# Interface substitutions in a minibinder against a fungal F-box protein

The target was an F-box domain-containing protein from Aspergillaceae, possibly a single domain of it. Its site consisted mostly of loops rich in aromatic residues.

Target sequence: MAFTIPIQSWALPTARENISSQTHQNNIHYPRNPEDIYEALKILQHLLPSELVLEILEHAQYWVLSRVSISKEVSYAERDCHNKPRYLVSNPIQGEQARVREIRFDISSHDQGWSSFSKDHGTFRNSWTWFDLGIEWALDRETIPEYKDIRMATNLHASSQTNRHRIVYRNDQDLPLMSLLRNGDSVSIIPCARFPGWTNYVESASIEISTDHTGTSARR

Starting minibinder, 86 residues: MEELLEILEGLLERVENFSKRDLGKLYDVGQKSYVRYDETGNEEYKELSDFIREGGYEIFKMSPSERRRLIEESYERLKRLIEEEN

Folding the sequences together gives this model.
Amino acid sequence: MAFTIPIQSWALPTARENISSQTHQNNIHYPRNPEDIYEALKILQHLLPSELVLEILEHAQYWVLSRVSISKEVSYAERDCHNKPRYLVSNPIQGEQARVREIRFDISSHDQGWSSFSKDHGTFRNSWTWFDLGIEWALDRETIPEYKDIRMATNLHASSQTNRHRIVYRNDQDLPLMSLLRNGDSVSIIPCARFPGWTNYVESASIEISTDHTGTSARR
Amino acid sequence: MEELLEILEGLLERVENFSKRDLGKLYDVGQKSYVRYDETGNEEYKELSDFIREGGYEIFKMSPSERRRLIEESYERLKRLIEEEN
Repeated sequence: MAFTIPIQSWALPTARENISSQTHQNNIHYPRNPEDIYEALKILQHLLPSELVLEILEHAQYWVLSRVSISKEVSYAERDCHNKPRYLVSNPIQGEQARVREIRFDISSHDQGWSSFSKDHGTFRNSWTWFDLGIEWALDRETIPEYKDIRMATNLHASSQTNRHRIVYRNDQDLPLMSLLRNGDSVSIIPCARFPGWTNYVESASIEISTDHTGTSARR
Repeated sequence: MEELLEILEGLLERVENFSKRDLGKLYDVGQKSYVRYDETGNEEYKELSDFIREGGYEIFKMSPSERRRLIEESYERLKRLIEEEN
């Protein structure tokens, strides 16, 4: 289940469409691509039954990682949120046999830092800035799954200190449509605010998607 | 909740000289109405909150009589809702 832990963070990006994928990765992540997975399968299947090989890769979490991030301060007042703006959109899932195994969101934000509800300051009670998960279905889908709003995280009420939200989805119990995500789909961060006077100040975010490419449904 | 009715009564005295501070008080009533909807599931509290928000966007363009009507309608709806809970 996704949860939110506020952590103070600050960043000052230049533009919202300026998505800086891969520029913040200093380490090479393995597997780099589906072919690395296929090579590992080939090697291990000479030594072990296929079922055991799949379990080894599962325990190792040997999945392709896709990451995008942005460091740009953008404010979203209540009226700005009516059109469900996207702060950051992931790269499309790549691979005909890709299956999403994990989605991680990291968001740094805060609200306007004041309210007339002094009892609620510094809590999550009556906090009217938050984030919804967006799903950007591939353009070539014949049928678009319907879903209700999925709240990922809520800012602390009237706290000007940066909240750091870390949300992880690993299965359909965490995110009911996760198993439907496939080649060409993306996920996104939708900043939200309700009521005049409530403003969501978003400082930075990242989205990481881990995909399995074995072509089978491992036990999960 | 009774204090919200007092706020609205005070705002009726301000329709000729309505200020940004007065608008803030009106928005507080709307926001607290939404909180009550969230607590009770009564959609009429949400509708009242929406009514106040929409009116607030236009309130400085309104005449004093239009402001009075907006605030009186808010008061009557809120009073009825409070009475229905009791």

The target's loops contributed Trp114, Ser115, Ser116, Phe117, Asn126, Trp128, Arg194, Phe195, Pro196, Gly197 and Trp198, while Glu78 and Lys119 lay in helices. All structures here were modeled, so every effect on binding is a prediction and not a measurement. Each round introduced substitutions into the best binder so far, termed the working design.

## The target's aromatic loops

Round 1 made Val35Asp in helix 2 of the starting design, which had no reliable placement on the target and thus no assignable contacts. The variant ranked worse and was dropped. It could not be placed either, leaving the decline unexplained.

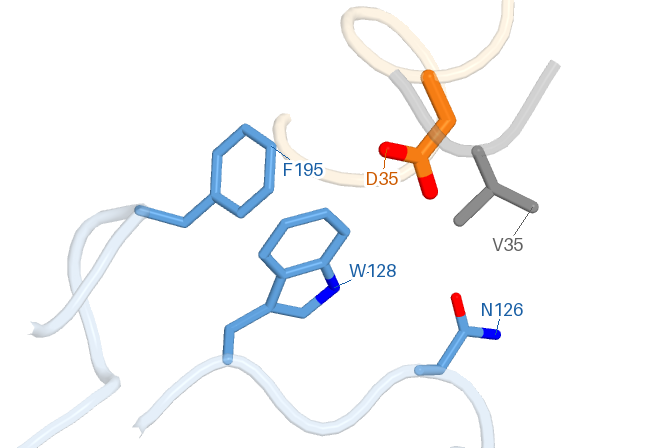
Val35Asp with the old side chain in gray, the new one in orange, and target Asn126, Trp128 and Phe195 in blue. Dashes in these pictures mark polar contacts in a single prediction; a bond that most other predictions lack is treated as absent in the text.

Round 2 combined Gly24Tyr, Lys32Met and Tyr34Glu in helix 2, again with no established contacts beforehand. The result was predicted to bind far more tightly and became the working design. In the now well-defined complex, Tyr24 lay against target Trp114 and Gly197, Met32 met target Phe117, and Glu34 formed a salt bridge with target Arg194 while touching Phe195. Nonpolar packing and charge pairing plausibly both helped, although this round could not separate their contributions.

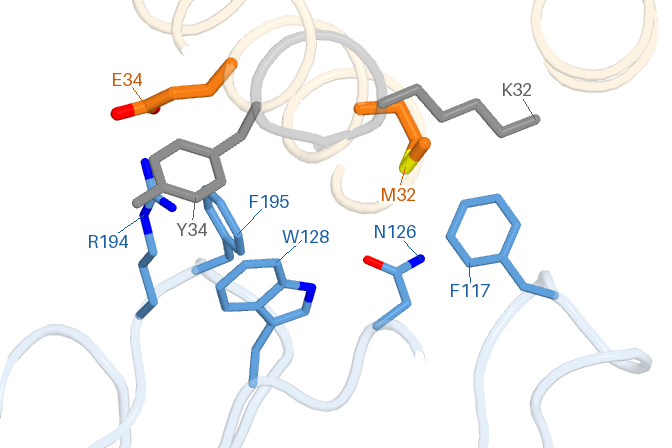
Tyr34Glu and Lys32Met with target Phe117, Asn126, Trp128, Arg194 and Phe195.

Round 3 introduced Lys25Arg and Gln31Lys in helix 2 and Tyr57Leu in helix 3. Lys25 had touched target Trp114, and Gln31 had sat against target Trp128, Phe195 and Trp198, hydrogen bonding to the last. Tyr57 had hydrogen bonded to target Glu78 and leaned on Arg79. This variant ranked far lower and lost its defined placement. A charge among the aromatic rings at position 31 was one possible cause.

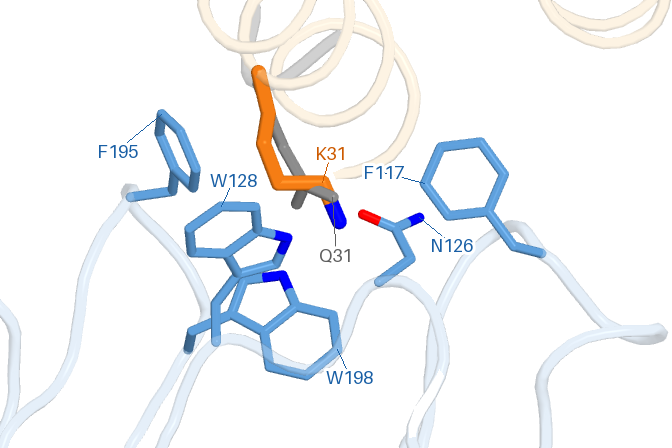
Gln31Lys with target Phe117, Asn126, Trp128, Phe195 and Trp198.

Round 4 comprised Tyr27Met, Val35Tyr and Arg53Phe. Tyr27 in helix 2 and Arg53 in helix 3 had both rested on target Pro196, and Val35 on target Phe195. The design was a much poorer predicted binder, and no dependable complex emerged. Reshaping these side chains together may have spoiled the fit around that loop.

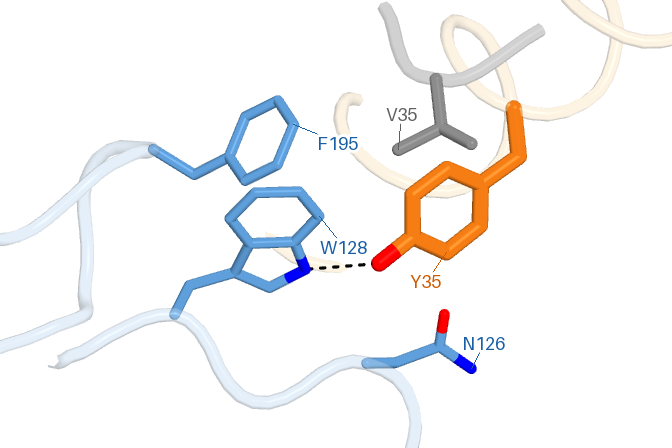
Val35Tyr beside target Asn126, Trp128 and Phe195.

In round 5, Arg21Glu and Lys25Tyr replaced helix 2 residues that touched target Trp114, while Gln31Val removed the amide bonded to target Trp198. Together they were predicted to diminish binding sharply. The binder's position became uncertain, and the loss could not be traced to any one substitution.

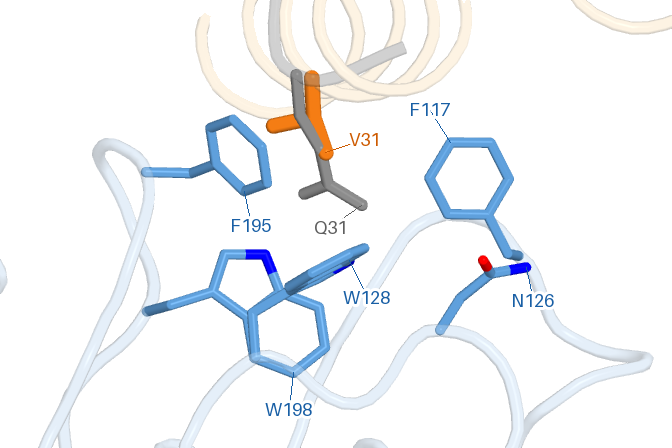
Gln31Val among target Phe117, Asn126, Trp128, Phe195 and Trp198.

## Binder helix 2 and its surroundings

Round 6 tested Ser19Thr at a binder loop position with no persistent target contact. The ranking was essentially unchanged, and serine was retained. Threonine also made no lasting contact, consistent with a conservative change outside the interface.

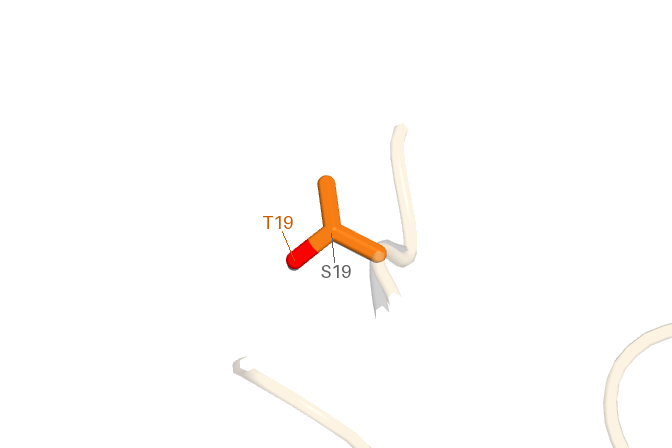
Ser19Thr, with no target residue near enough to be drawn.

Round 7 applied Tyr27Ile, Gln31Met and Tyr57Asp, altering residues that met target Pro196, the aromatic cluster around Trp198, and Glu78 and Arg79, respectively. The design ranked far worse and could not be docked with confidence. Loss of the ring at position 27 or repulsion between Asp57 and target Glu78 might have contributed, but neither was isolated here.

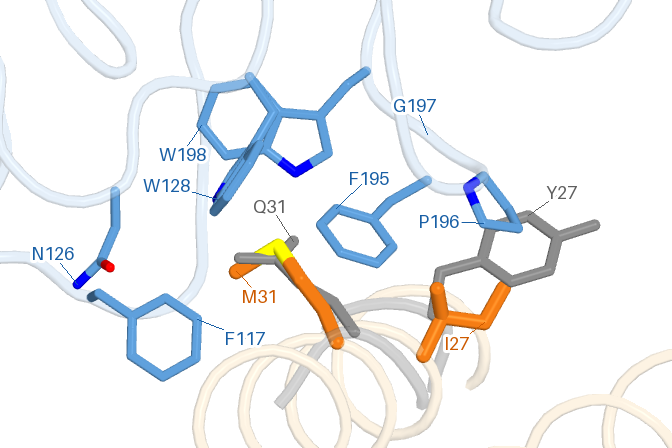
Gln31Met and Tyr27Ile with target residues including Trp128, Phe195, Pro196 and Trp198.

Met32Tyr, in round 8, replaced a side chain lying against target Phe117. Predicted binding stayed about the same, and methionine was kept. Tyr32 had no stable target contact, but binder Gln31 now reached Phe117. The methionine contact therefore appeared dispensable or readily compensated.

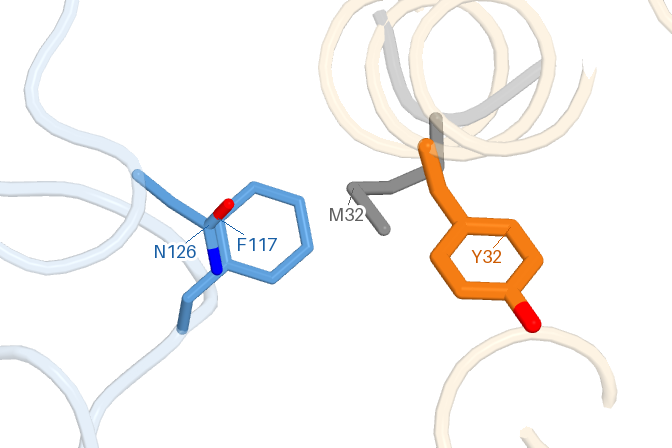
Met32Tyr near target Phe117 and Asn126.

Round 9 made Arg21Met at a position touching target Trp114. The variant ranked about level with the working design and was not adopted. Methionine preserved that contact, and binder Val35 additionally met target Trp128. The packing at position 21 probably did not depend on a positive charge.

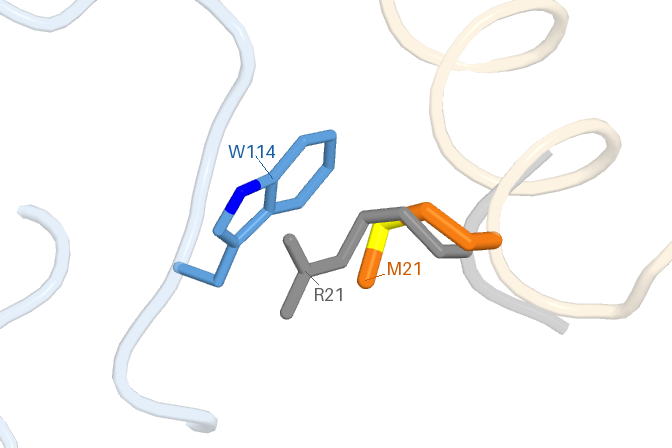
Arg21Met beside target Trp114.

Round 10 examined Glu34Met, removing the carboxylate of a residue that paired with target Arg194 and touched Phe195. This design was predicted to bind more weakly. Methionine contacted target Trp128, Arg194 and Phe195, but the binder shifted. Its Gln31 gained target Phe117 and Asn126 and its Val35 gained Asn126, whereas its Arg21, Tyr24 and Lys25 all left target Trp114. The added packing apparently did not repay the loss of the salt bridge and the Trp114 contacts.

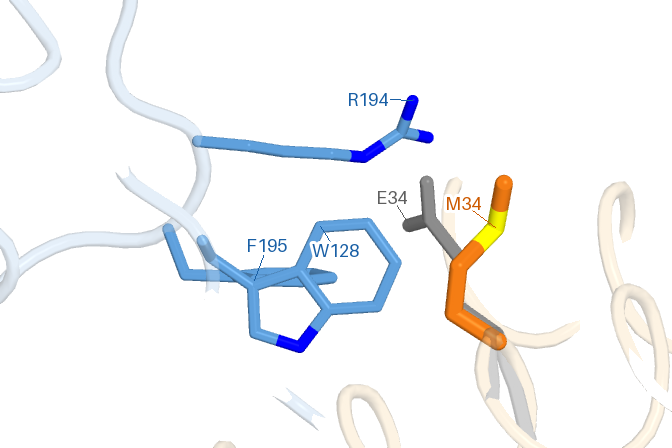
Glu34Met with target Trp128, Arg194 and Phe195, the old binder superimposed on the new pose.

## Helices 1 and 3 alongside helix 2

In round 11, Tyr57Asn shortened the helix 3 residue that hydrogen bonded to target Glu78 and lay against Arg79. The variant ranked higher and became the working design. Asn57 itself made no sustained contact, but binder Arg53 formed a salt bridge with Glu78, and binder Val35 reached target Trp128. Removing the bulky ring may have freed Glu78 for a more favorable, charged partner.

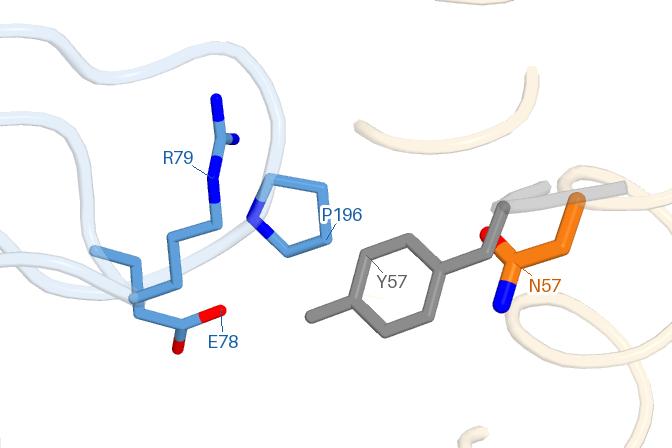
Tyr57Asn with target Glu78, Arg79 and Pro196.

Round 12 brought together Lys25Asn, Met32Arg and Val35Lys. In the working design, Lys25 grazed target Ser116, Met32 touched target Phe117, and Val35 sat against target Trp128 and Phe195. The combination was predicted to bind far more weakly and had no reliable placement. Positive charges at positions 32 and 35 may have suited this largely nonpolar surface poorly, though the individual effects were unresolved.

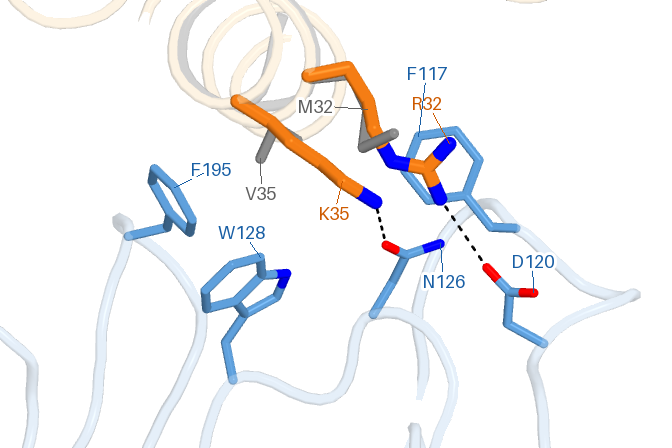
Met32Arg and Val35Lys with target Phe117, Asp120, Asn126, Trp128 and Phe195.

Round 13 placed Ile7Asn in helix 1, where isoleucine only brushed target Ser116 and Phe117. The design ranked lower. Asn7 kept a marginal contact with Ser116, and binder Leu4 lost its packing against Phe117. Isoleucine may have acted indirectly, its nonpolar side chain helping to hold helix 1 in position.

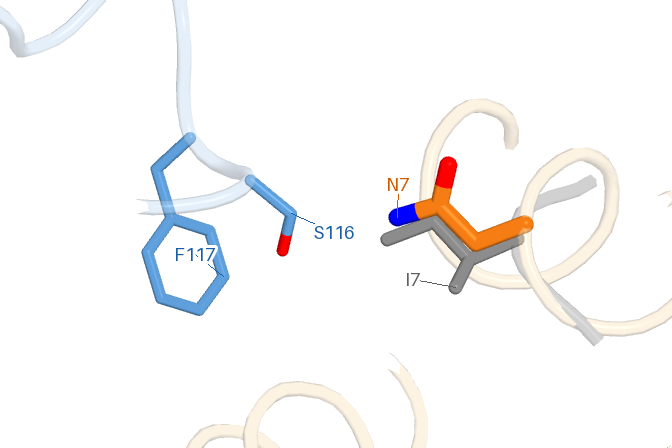
Ile7Asn near target Ser116 and Phe117.

## The Arg194 to Trp198 loop and the interface edge

Round 14 tested Gln31Ala on a glutamine that then contacted target Phe195 and Trp198 and hydrogen bonded to the latter. The substitution was predicted to boost binding and was carried forward. Alanine retained only the Phe195 contact, while binder Met32 gained target Asn126. A small, helix-favoring residue may have seated the helix more comfortably, and the hydrogen bond may not have offset the cost of burying a polar amide.

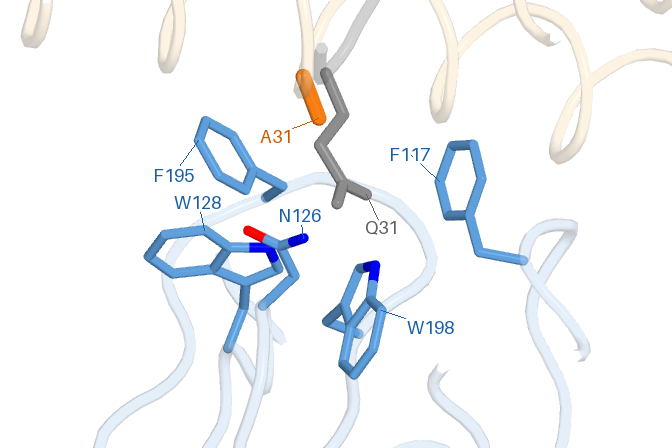
Gln31Ala with target Phe117, Asn126, Trp128, Phe195 and Trp198.

Tyr27Val, in round 15, removed the ring resting on target Pro196. It gave a far poorer predicted binder. Valine touched target Phe195 and Pro196, but the binder moved, bringing its Lys46 near the like charge of target Arg194. Binder Ala31 and Glu34 gained target Trp128, while binder Lys25, Met32 and Glu34 lost target Trp114, Asn126 and Phe195, respectively. Aromatic rings stack well on proline, and this pairing probably helped set the binder's orientation.

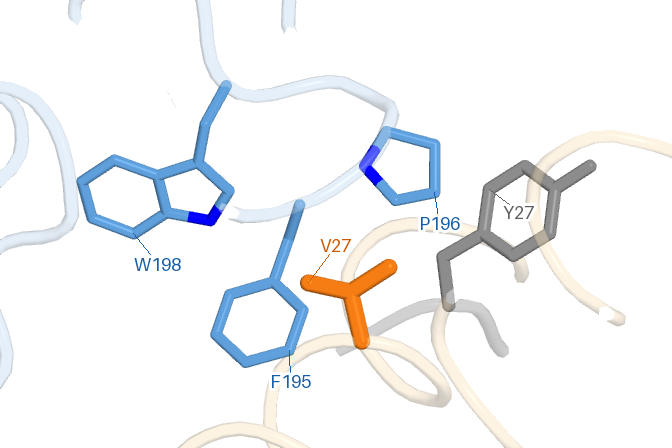
Tyr27Val beside target Phe195, Pro196 and Trp198.

Round 16 made Ala31Lys, lengthening the side chain that touched target Phe195. The variant ranked far worse. Lysine hydrogen bonded to target Asn126 and lay against Trp128, Phe195 and Trp198, so the decline came despite broader contact. Crowding and the cost of removing water from a charge among these rings were likely reasons, in keeping with round 3.

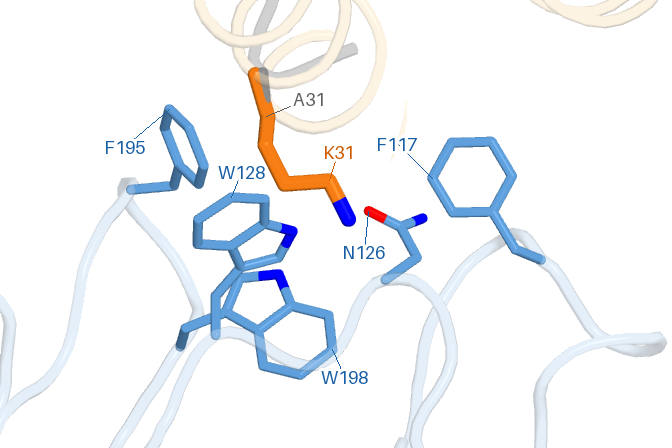
Ala31Lys among target Phe117, Asn126, Trp128, Phe195 and Trp198.

In round 17, Glu34Ile replaced the glutamate that paired with target Arg194 and contacted Phe195. Predicted binding was greatly diminished. Isoleucine still touched Phe195 but could form no salt bridge, and binder Val35 lost its own Phe195 contact. Together with Glu34Met, this suggested that nonpolar packing could not stand in for the negative charge.

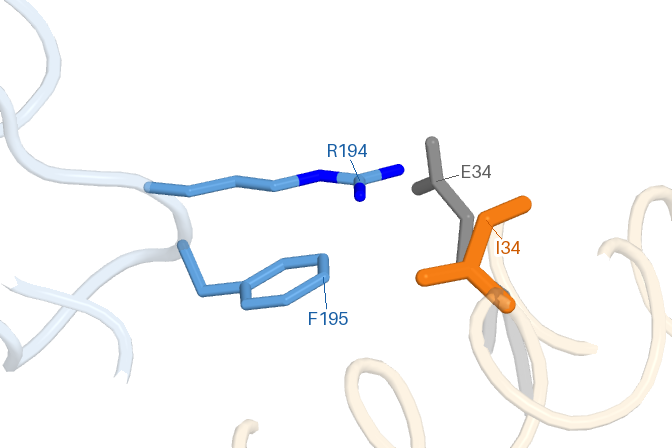
Glu34Ile with target Arg194 and Phe195.

Round 18 introduced Asn57Arg in helix 3, where asparagine had no persistent target contact. The ranking barely moved, and asparagine stayed. Arginine likewise found no steady partner, suggesting that this position did not need to engage the target.

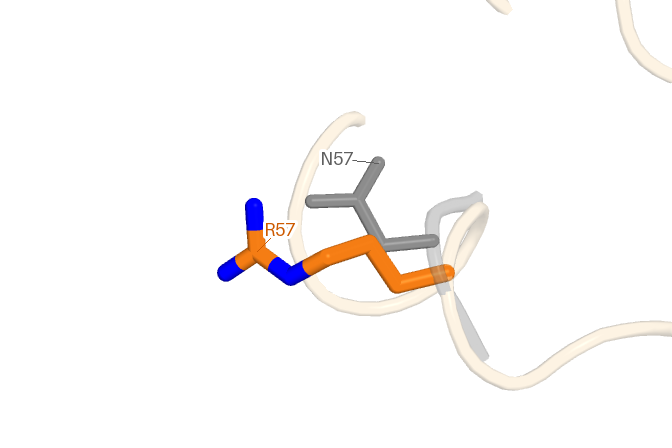
Asn57Arg, with no target residue close enough to show.

## The complete interface

The best design was the one obtained in round 14, carrying Gly24Tyr, Gln31Ala, Lys32Met, Tyr34Glu and Tyr57Asn. It ranked far better than the starting design, and its interface was predicted with confidence.

Final sequence: MEELLEILEGLLERVENFSKRDLYKLYDVGAMSEVRYDETGNEEYKELSDFIREGGNEIFKMSPSERRRLIEESYERLKRLIEEEN

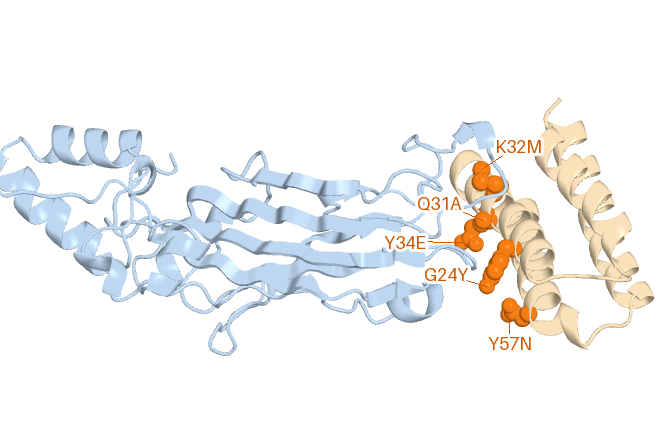
The final complex, with the target in pale blue, the binder in pale orange, and side chains that differ from the start as orange spheres.

The predictions favored a binder that laid helix 2 across the target's aromatic loops. Single substitutions gave the clearest support to an aromatic ring at position 27 against target Pro196, a small uncharged residue at 31 against target Phe195, and an acidic residue at 34 paired with target Arg194. At position 57, asparagine was preferred to tyrosine and arginine did about as well, perhaps because binder Arg53 could then pair with target Glu78.

Tyr24 against target Trp114 and Gly197, and Val35 against target Trp128 and Phe195, supplied nonpolar packing, although neither was varied alone in a defined complex. Positions 21 and 32 tolerated methionine and tyrosine, respectively. Other modeled contacts went untested: binder Asp28 hydrogen bonded to target Ser116, binder Asp38 paired with target Arg194, and binder Glu3 and Leu4 touched target Phe117.

The predictions disfavored lysine at position 31, valine in place of the ring at 27, nonpolar replacements at 34, and asparagine in place of the nonpolar residue at 7. Overall, they favored side chains matched to the site in size and charge over those that merely touched more of it.